# Designing a minibinder against an archaeal ferredoxin

The target is a ferredoxin from Archaea, one of a family of small iron-sulfur proteins that carry electrons. The binding site combines exposed loops and short helices, with hydrophobic side chains bordered by acidic ones.

Target sequence: MDKKEIFSRIKGMKDAKSNHKISSADSTGSTKAKYRIRYERDLCIGVAACVMSSPKYWEMDGEGKAILKQGREVSPGIFEIEISEEDYEESFGAAKECPVNCIHIINLETGEEII

The binder is a helical protein of 82 residues, starting from this sequence: QPPRRFSAKEMPNIFERSYRVFMRKLPELSRELIKEFFAANARAMLRNGVSDEEFLELGRELTKGNPEIYRIMLEGYREVRQ

Folding the sequences together gives this model.
């Protein structure tokens, strides 16, 4: 579908018909969910590295554990939310900086647990 | 009460690792997030057997040269001990 077109071939005029929307097609921006964050709350020791790295998705509760904002509890103690491509690098940073590895990211197209 | 995941000897290294993340993000953090960071780490260290004295000494060493951050660290610690 579309593809690599907008990004790889046109420059300069920033999509001269920028906004030339072929009606509905080009809504793919990076808003579609491409990854899933999985958070294992029981493993969290509360040092807030994730909050520092990604305050958009993380905050601390008053009991010393992180909260995944708007996350769904998919099983006891396991929370998930889907994120778009544009939030991947920030969320990967939050997962990487967790000293107990309680944050995982899954690629929704391949099913691979990246971290 | 909460389960202990690490020994008291391991916690200073964990706090220093968190502090390095904090320092990289510091220009973007509000005062409230800075305080929350220190409260979170004080709670984690105290729950895992680090004494108040050891936490405060490490916090003083880590914040050496930045008295405003040191004062915010003390505020975070005091919230944990209220």
């Amino acid at each position: 579908m579309d593809k690599k077109e907008i990004f790889s071939r046109i420059k300069g005029m920033k999509d001269a018909k920028s906004n030339h929307k072929i009606s509905s097609a080009d809504s793919t921006g990076s808003t579609k969910a491409k990854y899933r964050i999985r958070y294992e709350r029981d493993l969290c020791i509360g040092v807030a590295a994730c909050v520092m790295s990604s305050p958009k998705y993380w905050e601390m509760d008053g009991e010393g554990k992180a909260i995944l904002k708007q996350g769904r509890e998919v099983s006891p103690g396991i929370f998930e939310i889907e994120i778009s491509e544009e939030d991947y690098e920030e969320s990967f940073g939050a997962a990487k900086e967790c000293p107990v590895n309680c944050i995982h990211i899954i690629n929704l197209e391949t099913g691979e647990e990246i971290i | 009460q909460p389960p202990r995941r690490f020994s008291a000897k391991e916690m200073p290294n964990i706090f220093e690792r968190s502090y390095r993340v904090f320092m990289r993000k510091l220009p973007e953090l509000s005062r409230e997030l800075i305080k929350e960071f220190f409260a979170a780490n004080a709670r984690a260290m105290l729950r895992n057997g680090v004494s108040d004295e050891e936490f405060l000494e490490l916090g003083r060493e880590l914040t050496k040269g930045n008295p405003e951050i040191y004062r915010i660290m003390l505020e975070g610690y005091r919230e944990v001990r209220q």

Its N-terminal loop and first two helices lie across the target's I45, V47, M52, P99 and V100, with the target's E97 alongside. All structures here, and all effects of sequence changes, are computer predictions rather than measurements. Each mutant is compared with the parent sequence, meaning the best design so far. Changes always refer to the binder.

## Helix 1 across the site

The first mutant is S18→T, at a helix 1 serine that rests on the target's V47. Predicted affinity increases, and T18 joins the parent sequence. The threonine touches both V47 and A49 on the target, although the binder shifts and its R17 leaves the target's P99. The extra methyl group probably fills a little space on this nonpolar surface.

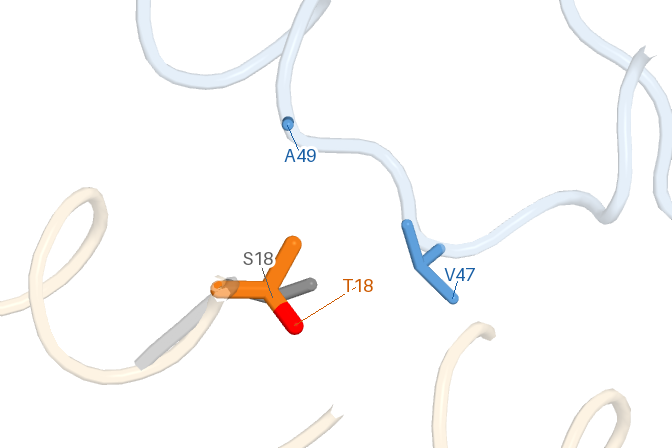
S18→T beside target V47 and A49, with the old side chain in gray, the new one in orange and target residues in blue. Each close-up shows one of several predicted models, with close polar atoms joined by dashes; the text goes by what most predictions agree on, which may be fewer bonds.

In P3→K/R20→H/K25→L, only K25 starts with a steady contact, against the target's S53. The mutant is predicted to bind far worse, with no reliable placement on the target. Leucine may suit the polar surroundings of S53 poorly, but the other changes could also be responsible.

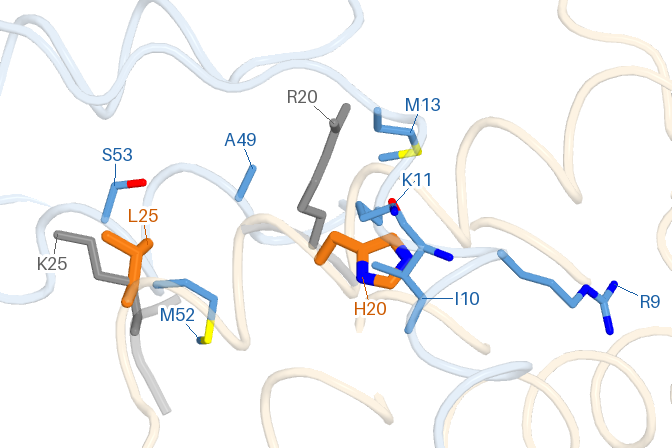
K25→L and R20→H near target I10, M52 and S53.

E16→D/F22→Q/E61→D shortens two glutamates that lack steady target contacts and replaces a helix 1 phenylalanine that grazes the target's M52. Predicted affinity decreases sharply. Q22 does rest on M52, and the shifted binder picks up contacts with target L43, S53 and P55. However, T18 loses the target's V47, and R24 loses its salt bridge to target E97. Those losses appear to outweigh the gains.

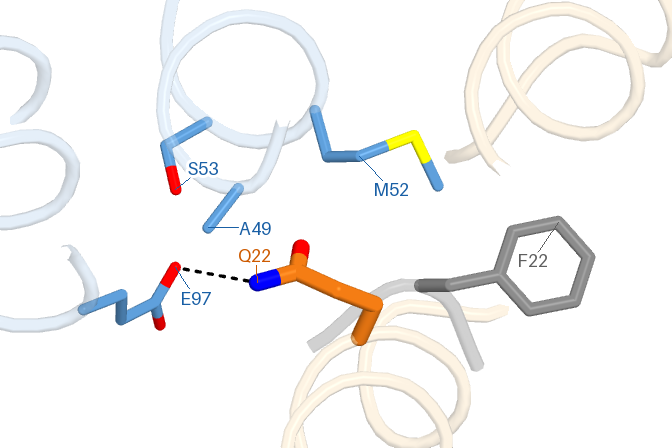
F22→Q near target A49, M52, S53 and E97.

## Helix 2 and the N-terminal loop

Next comes E36→M/I69→L. E36, in helix 2, lies against the target's M60 and hydrogen-bonds to its backbone, while I69, in helix 4, has no steady partner. The pair is predicted to stabilize the complex, and both changes are kept. M36 gives up the hydrogen bond but reaches target A48 and V51 as well as M60. A flexible, nonpolar side chain plausibly suits this patch better than a charged one. L69 still makes no steady contact, though an indirect contribution is possible.

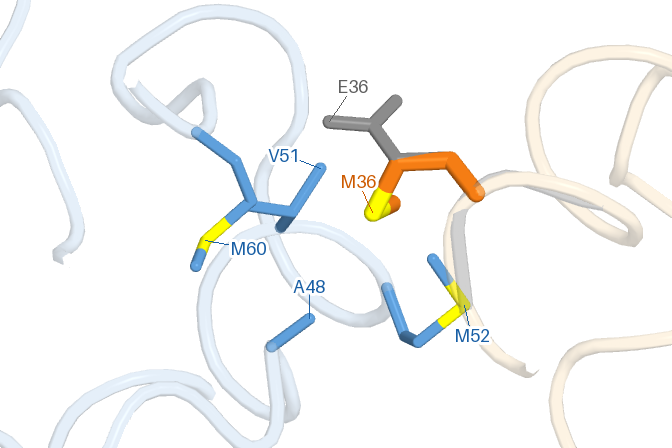
E36→M among target A48, V51, M52 and M60.

R4→Q/P27→Y/N41→L alters an arginine that brushes target L43 and V100, a proline with no steady contact, and a helix 2 asparagine that lies on target V47 and hydrogen-bonds to its backbone. This is predicted to diminish binding greatly, leaving the binder's position uncertain. Leucine's side chain cannot form that hydrogen bond, which makes N41→L a reasonable suspect.

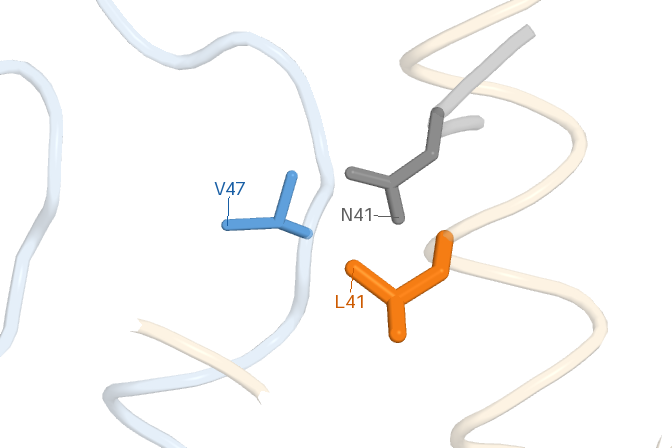
N41→L next to target V47.

F22→M/K25→R/E53→R changes two residues at the target's M52, which F22 skims and K25 now leans on, plus a helix 3 glutamate without a target partner. Predicted affinity decreases. Yet M22 sits on M52, R25 hydrogen-bonds to the backbone of target M52 and S53, and the binder's I14 gains target V47. These contacts do not explain the decline.

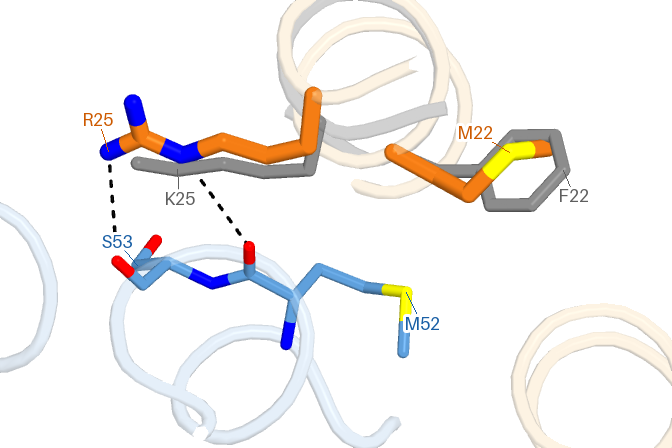
K25→R and F22→M beside target M52 and S53.

With R4→S/F6→M/F37→M, the lightly engaged R4 is replaced along with two aromatic residues: F6 covers target I45 and V100, and F37 meets target M52. The changes are predicted to destabilize the complex severely, and no dependable binding mode emerges. Methionine is hydrophobic too, but it may not replace the broad, rigid face of a ring.

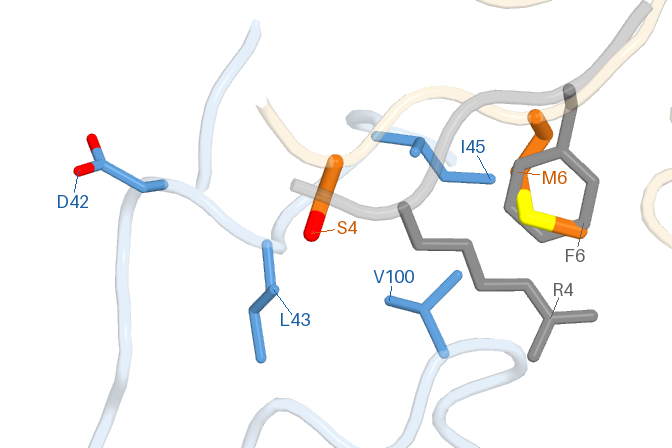
F6→M and R4→S near target D42, L43, I45 and V100.

## The end of helix 1

T18→P/L26→R/L29→F involves three contacts. T18 sits on target V47 and A49, L26 on target I10, and L29, in the loop after helix 1, on target M52. Predicted binding is far worse, and the arrangement of the complex is unresolved. Proline could disrupt the helix, while arginine brings a charge to a hydrophobic contact.

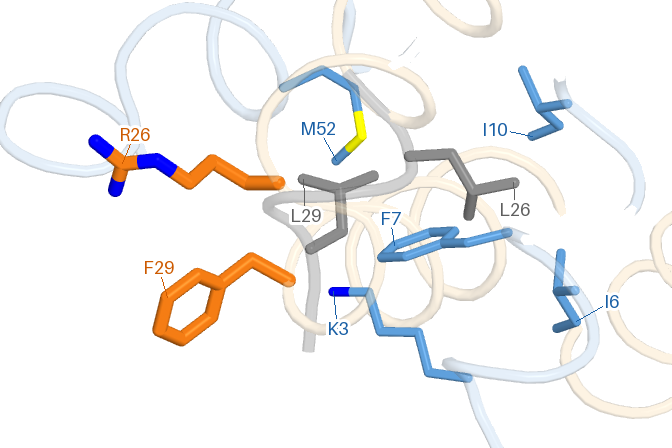
L26→R and L29→F near target F7, I10 and M52.

L29→F on its own tests the loop leucine that touches the target's M52. Predicted affinity decreases, though less than for the triple mutant, so T18→P or L26→R probably added to that damage. F29 still meets M52, and the binder shifts, bringing K25 to the backbone of target S53 and L33 to target M52. The contacts offer no clear reason for the loss.

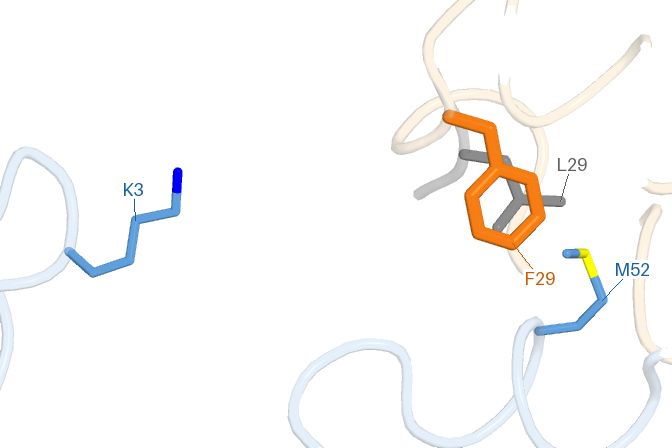
L29→F with target K3 and M52.

K25→R/L26→R puts arginines at neighboring positions that touch target M52 and I10, respectively. The mutant is predicted to bind much worse and has no trustworthy docked structure. R25 appeared earlier in a mutant that kept its interface, so suspicion falls on R26, whose charge is a poor match for isoleucine.

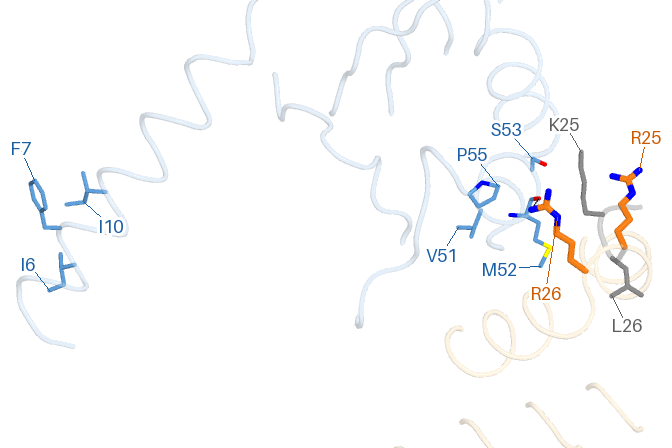
L26→R and K25→R near target I10, M52, S53 and P55.

## The surface around target I45 and V47

R4→K/F6→M/P27→Q revisits the arginine skimming target L43 and V100, the phenylalanine on target I45 and V100, and the noncontacting proline. Predicted affinity falls steeply, and the binder cannot be placed with confidence. Both mutants carrying F6→M fare this way, suggesting that the ring matters, although both also replace R4.

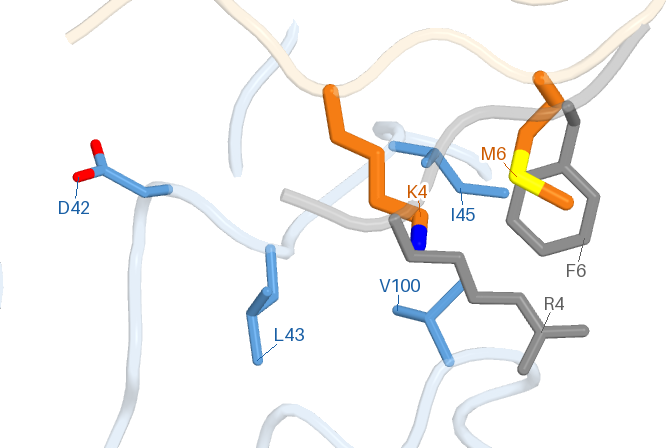
R4→K and F6→M beside target L43, I45 and V100.

In I14→E/L26→R/F37→I, all the original residues make hydrophobic contacts: I14 with target I45 and P99, L26 with target I10, and F37 with target M52. The combination is predicted to destabilize the complex greatly, with no clear binding mode. Charges against nonpolar surfaces and the loss of an aromatic ring could each be costly.

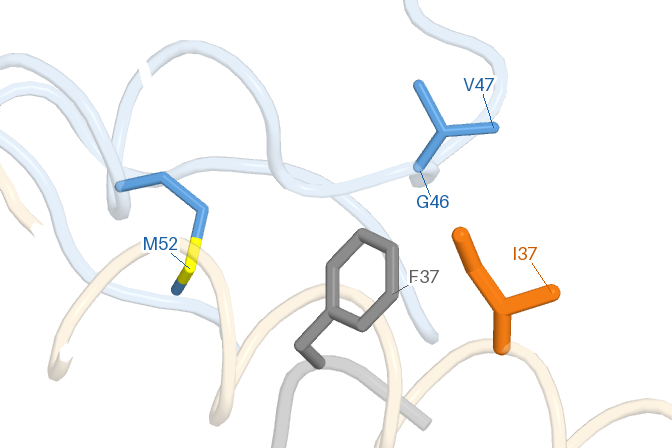
F37→I near target G46, V47 and M52.

P3→F/T18→F/E68→M replaces a proline that grazes target D42 and L43, the threonine on target V47 and A49, and a helix 4 glutamate with no steady contact. Predicted binding drops heavily, and the docking becomes uncertain. A phenyl ring may be too large for the space that threonine occupies.

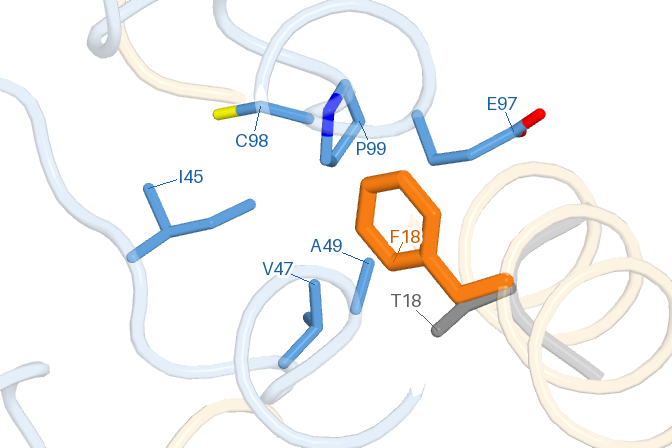
T18→F among target I45, V47, A49, E97 and P99.

T18→A/L29→F/N66→D shrinks the same threonine, enlarges the leucine on target M52, and adds a charge at a loop asparagine that has no partner. This is predicted to diminish binding markedly, again without a reliable complex. The loss exceeds that from L29→F alone, perhaps because alanine covers too little of target V47 and A49, though D66 may contribute.

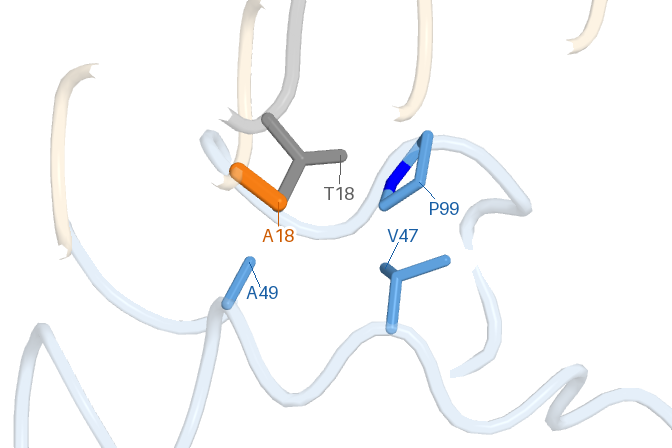
T18→A near target V47, A49 and P99.

T18→S/K25→R/L26→R restores the original serine over target V47 and A49 and changes the residues on target M52 and I10. The mutant is predicted to bind far worse, with its position unresolved. The arginine pair already did this without S18, so little can be learned about the serine.

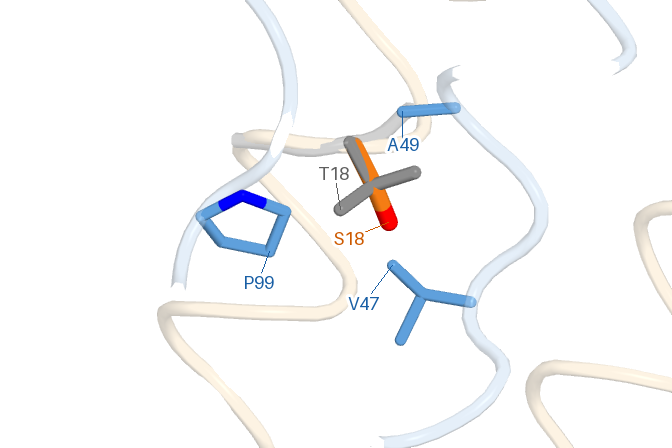
T18→S near target V47, A49 and P99.

## Around target M52

K25→R/P27→G/L33→D changes the lysine on the target's M52, the noncontacting helix 1 proline, and a helix 2 leucine that only brushes target V51 and M52. Predicted affinity increases, and all three enter the parent sequence. R25 hydrogen-bonds to the backbone of target M52 and lies against M52 and P55, while G27 and D33 make no steady contacts. In the shifted complex, M11 reaches target I45 and M36 slips off target A48 and V51. Arginine's reach may help, but since earlier R25 mutants lost ground, the benefit probably depends on the accompanying changes.

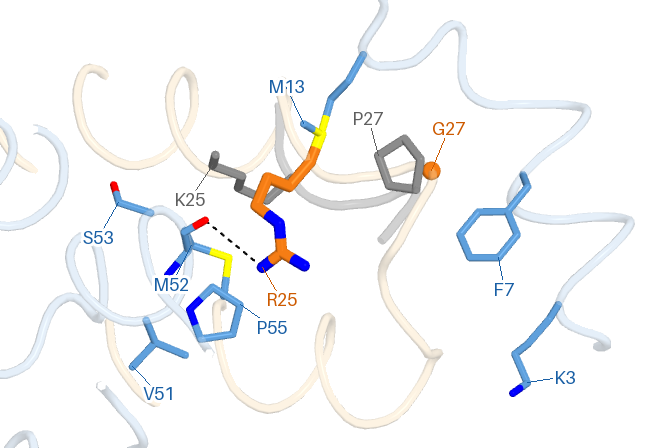
K25→R and P27→G near target V51, M52, S53 and P55.

In F22→M/L29→F/E57→R, F22 now rests on the target's M52, L29 only skims it, and E57, in helix 3, has no target contact. The trio is predicted to boost binding and is carried forward. M22 and F29 both pack against M52, and I14 gains target V47. R25 trades its packing on target M52 and P55 for a hydrogen bond to the S53 backbone and a salt bridge with target E90. R57 makes no steady contact. L29→F was unfavorable alone in an earlier parent, so the ring may fit only once its neighbors have changed.

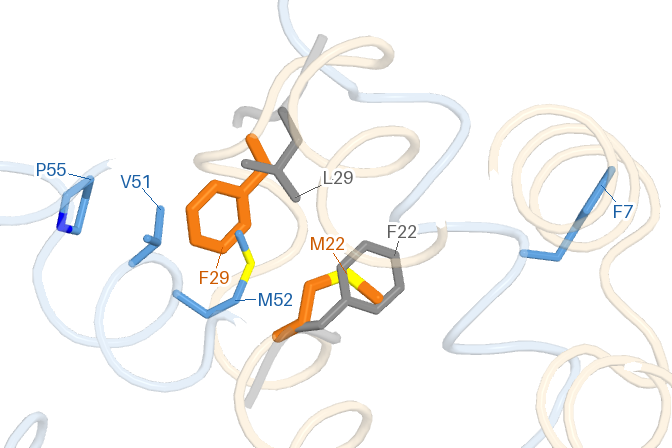
L29→F and F22→M around target V51, M52 and P55.

## The edges of the interface

R4→V/L69→P alters two residues that are now engaged. R4 lies on target V100, with a hydrogen bond between their backbones, and L69 touches target I10. Predicted affinity decreases. V4 has no steady contact, P3 loses target L43, and P69 meets target F7 instead of I10. The N-terminal loop seems to have loosened, and proline may also distort helix 4.

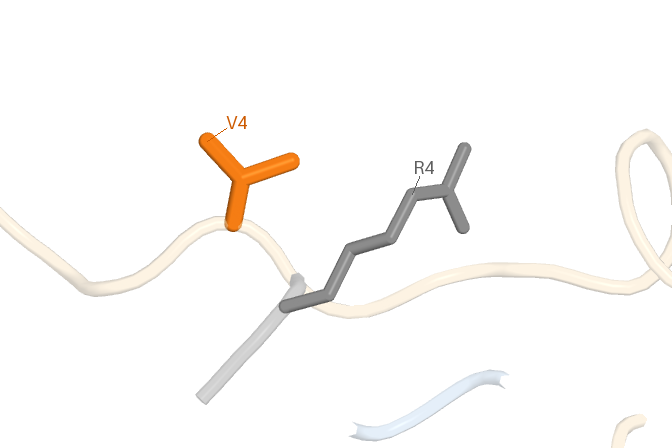
R4→V, with no target residue close enough to be drawn.

P2→A/R25→L/R43→K changes P2 and R43, which graze target N101 and G64, respectively, and R25, which bonds to the target's S53 backbone and pairs with its E90. The mutant is predicted to bind far worse and has no convincing placement. Leucine's side chain can make neither polar interaction, the likeliest explanation, and the earlier mutant with L25 fared similarly.

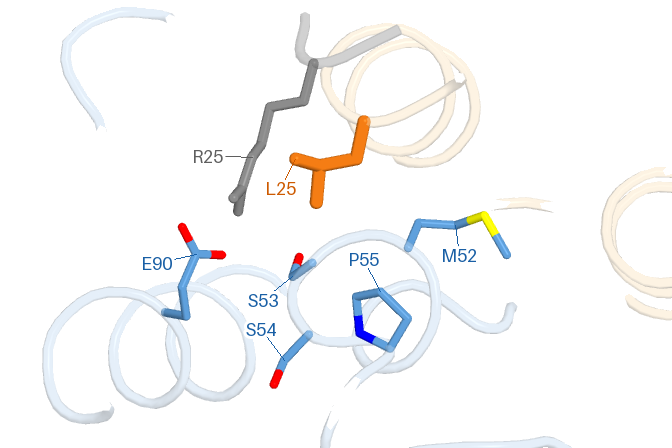
R25→L near target M52, S53, P55 and E90.

## What this target wants

The best design carries S18→T/F22→M/K25→R/P27→G/L29→F/L33→D/E36→M/E57→R/I69→L. It is predicted to bind far better than the starting design, with a confidently modelled interface.

Final sequence: QPPRRFSAKEMPNIFERTYRVMMRRLGEFSREDIKMFFAANARAMLRNGVSDEEFLRLGRELTKGNPELYRIMLEGYREVRQ

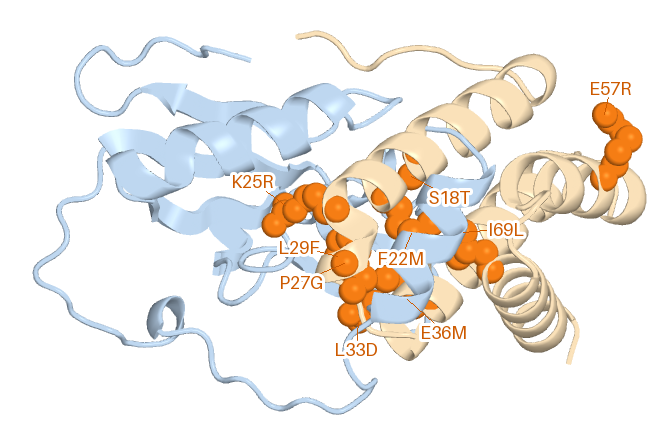
The final complex, with the target in pale blue, the binder in pale orange and side chains that differ from the start as orange spheres.

The predictions favor broad hydrophobic coverage. On the binder, F6, M11 and I14 cover the target's I45, V47, P99 and V100. V21, M22, F29 and F37 surround target M52, while M36 meets target V51 and M60, and L26 and L69 meet target I10. Binder position 18 favors a compact side chain against target V47 and A49, and threonine's advantage over serine is the only gain traced to a single change.

Polar contacts complete the modelled interface. Binder R17 and R24 pair with target E97, and R25 with target E90. The binder's N41 and R47 hydrogen-bond to the target backbone at V47 and E63, and its N-terminal loop lies along target L43, V100 and N101.

The predictions argue against charges at binder positions 14 and 26, leucine at 25 or 41, proline, alanine or a bulky ring at 18, and removing the rings at 6 and 37. These warnings come from combined changes, so each is tentative. Around target M52, side chains are best chosen together, since phenylalanine at binder position 29 lowers predicted affinity in one setting and belongs to the best design in another.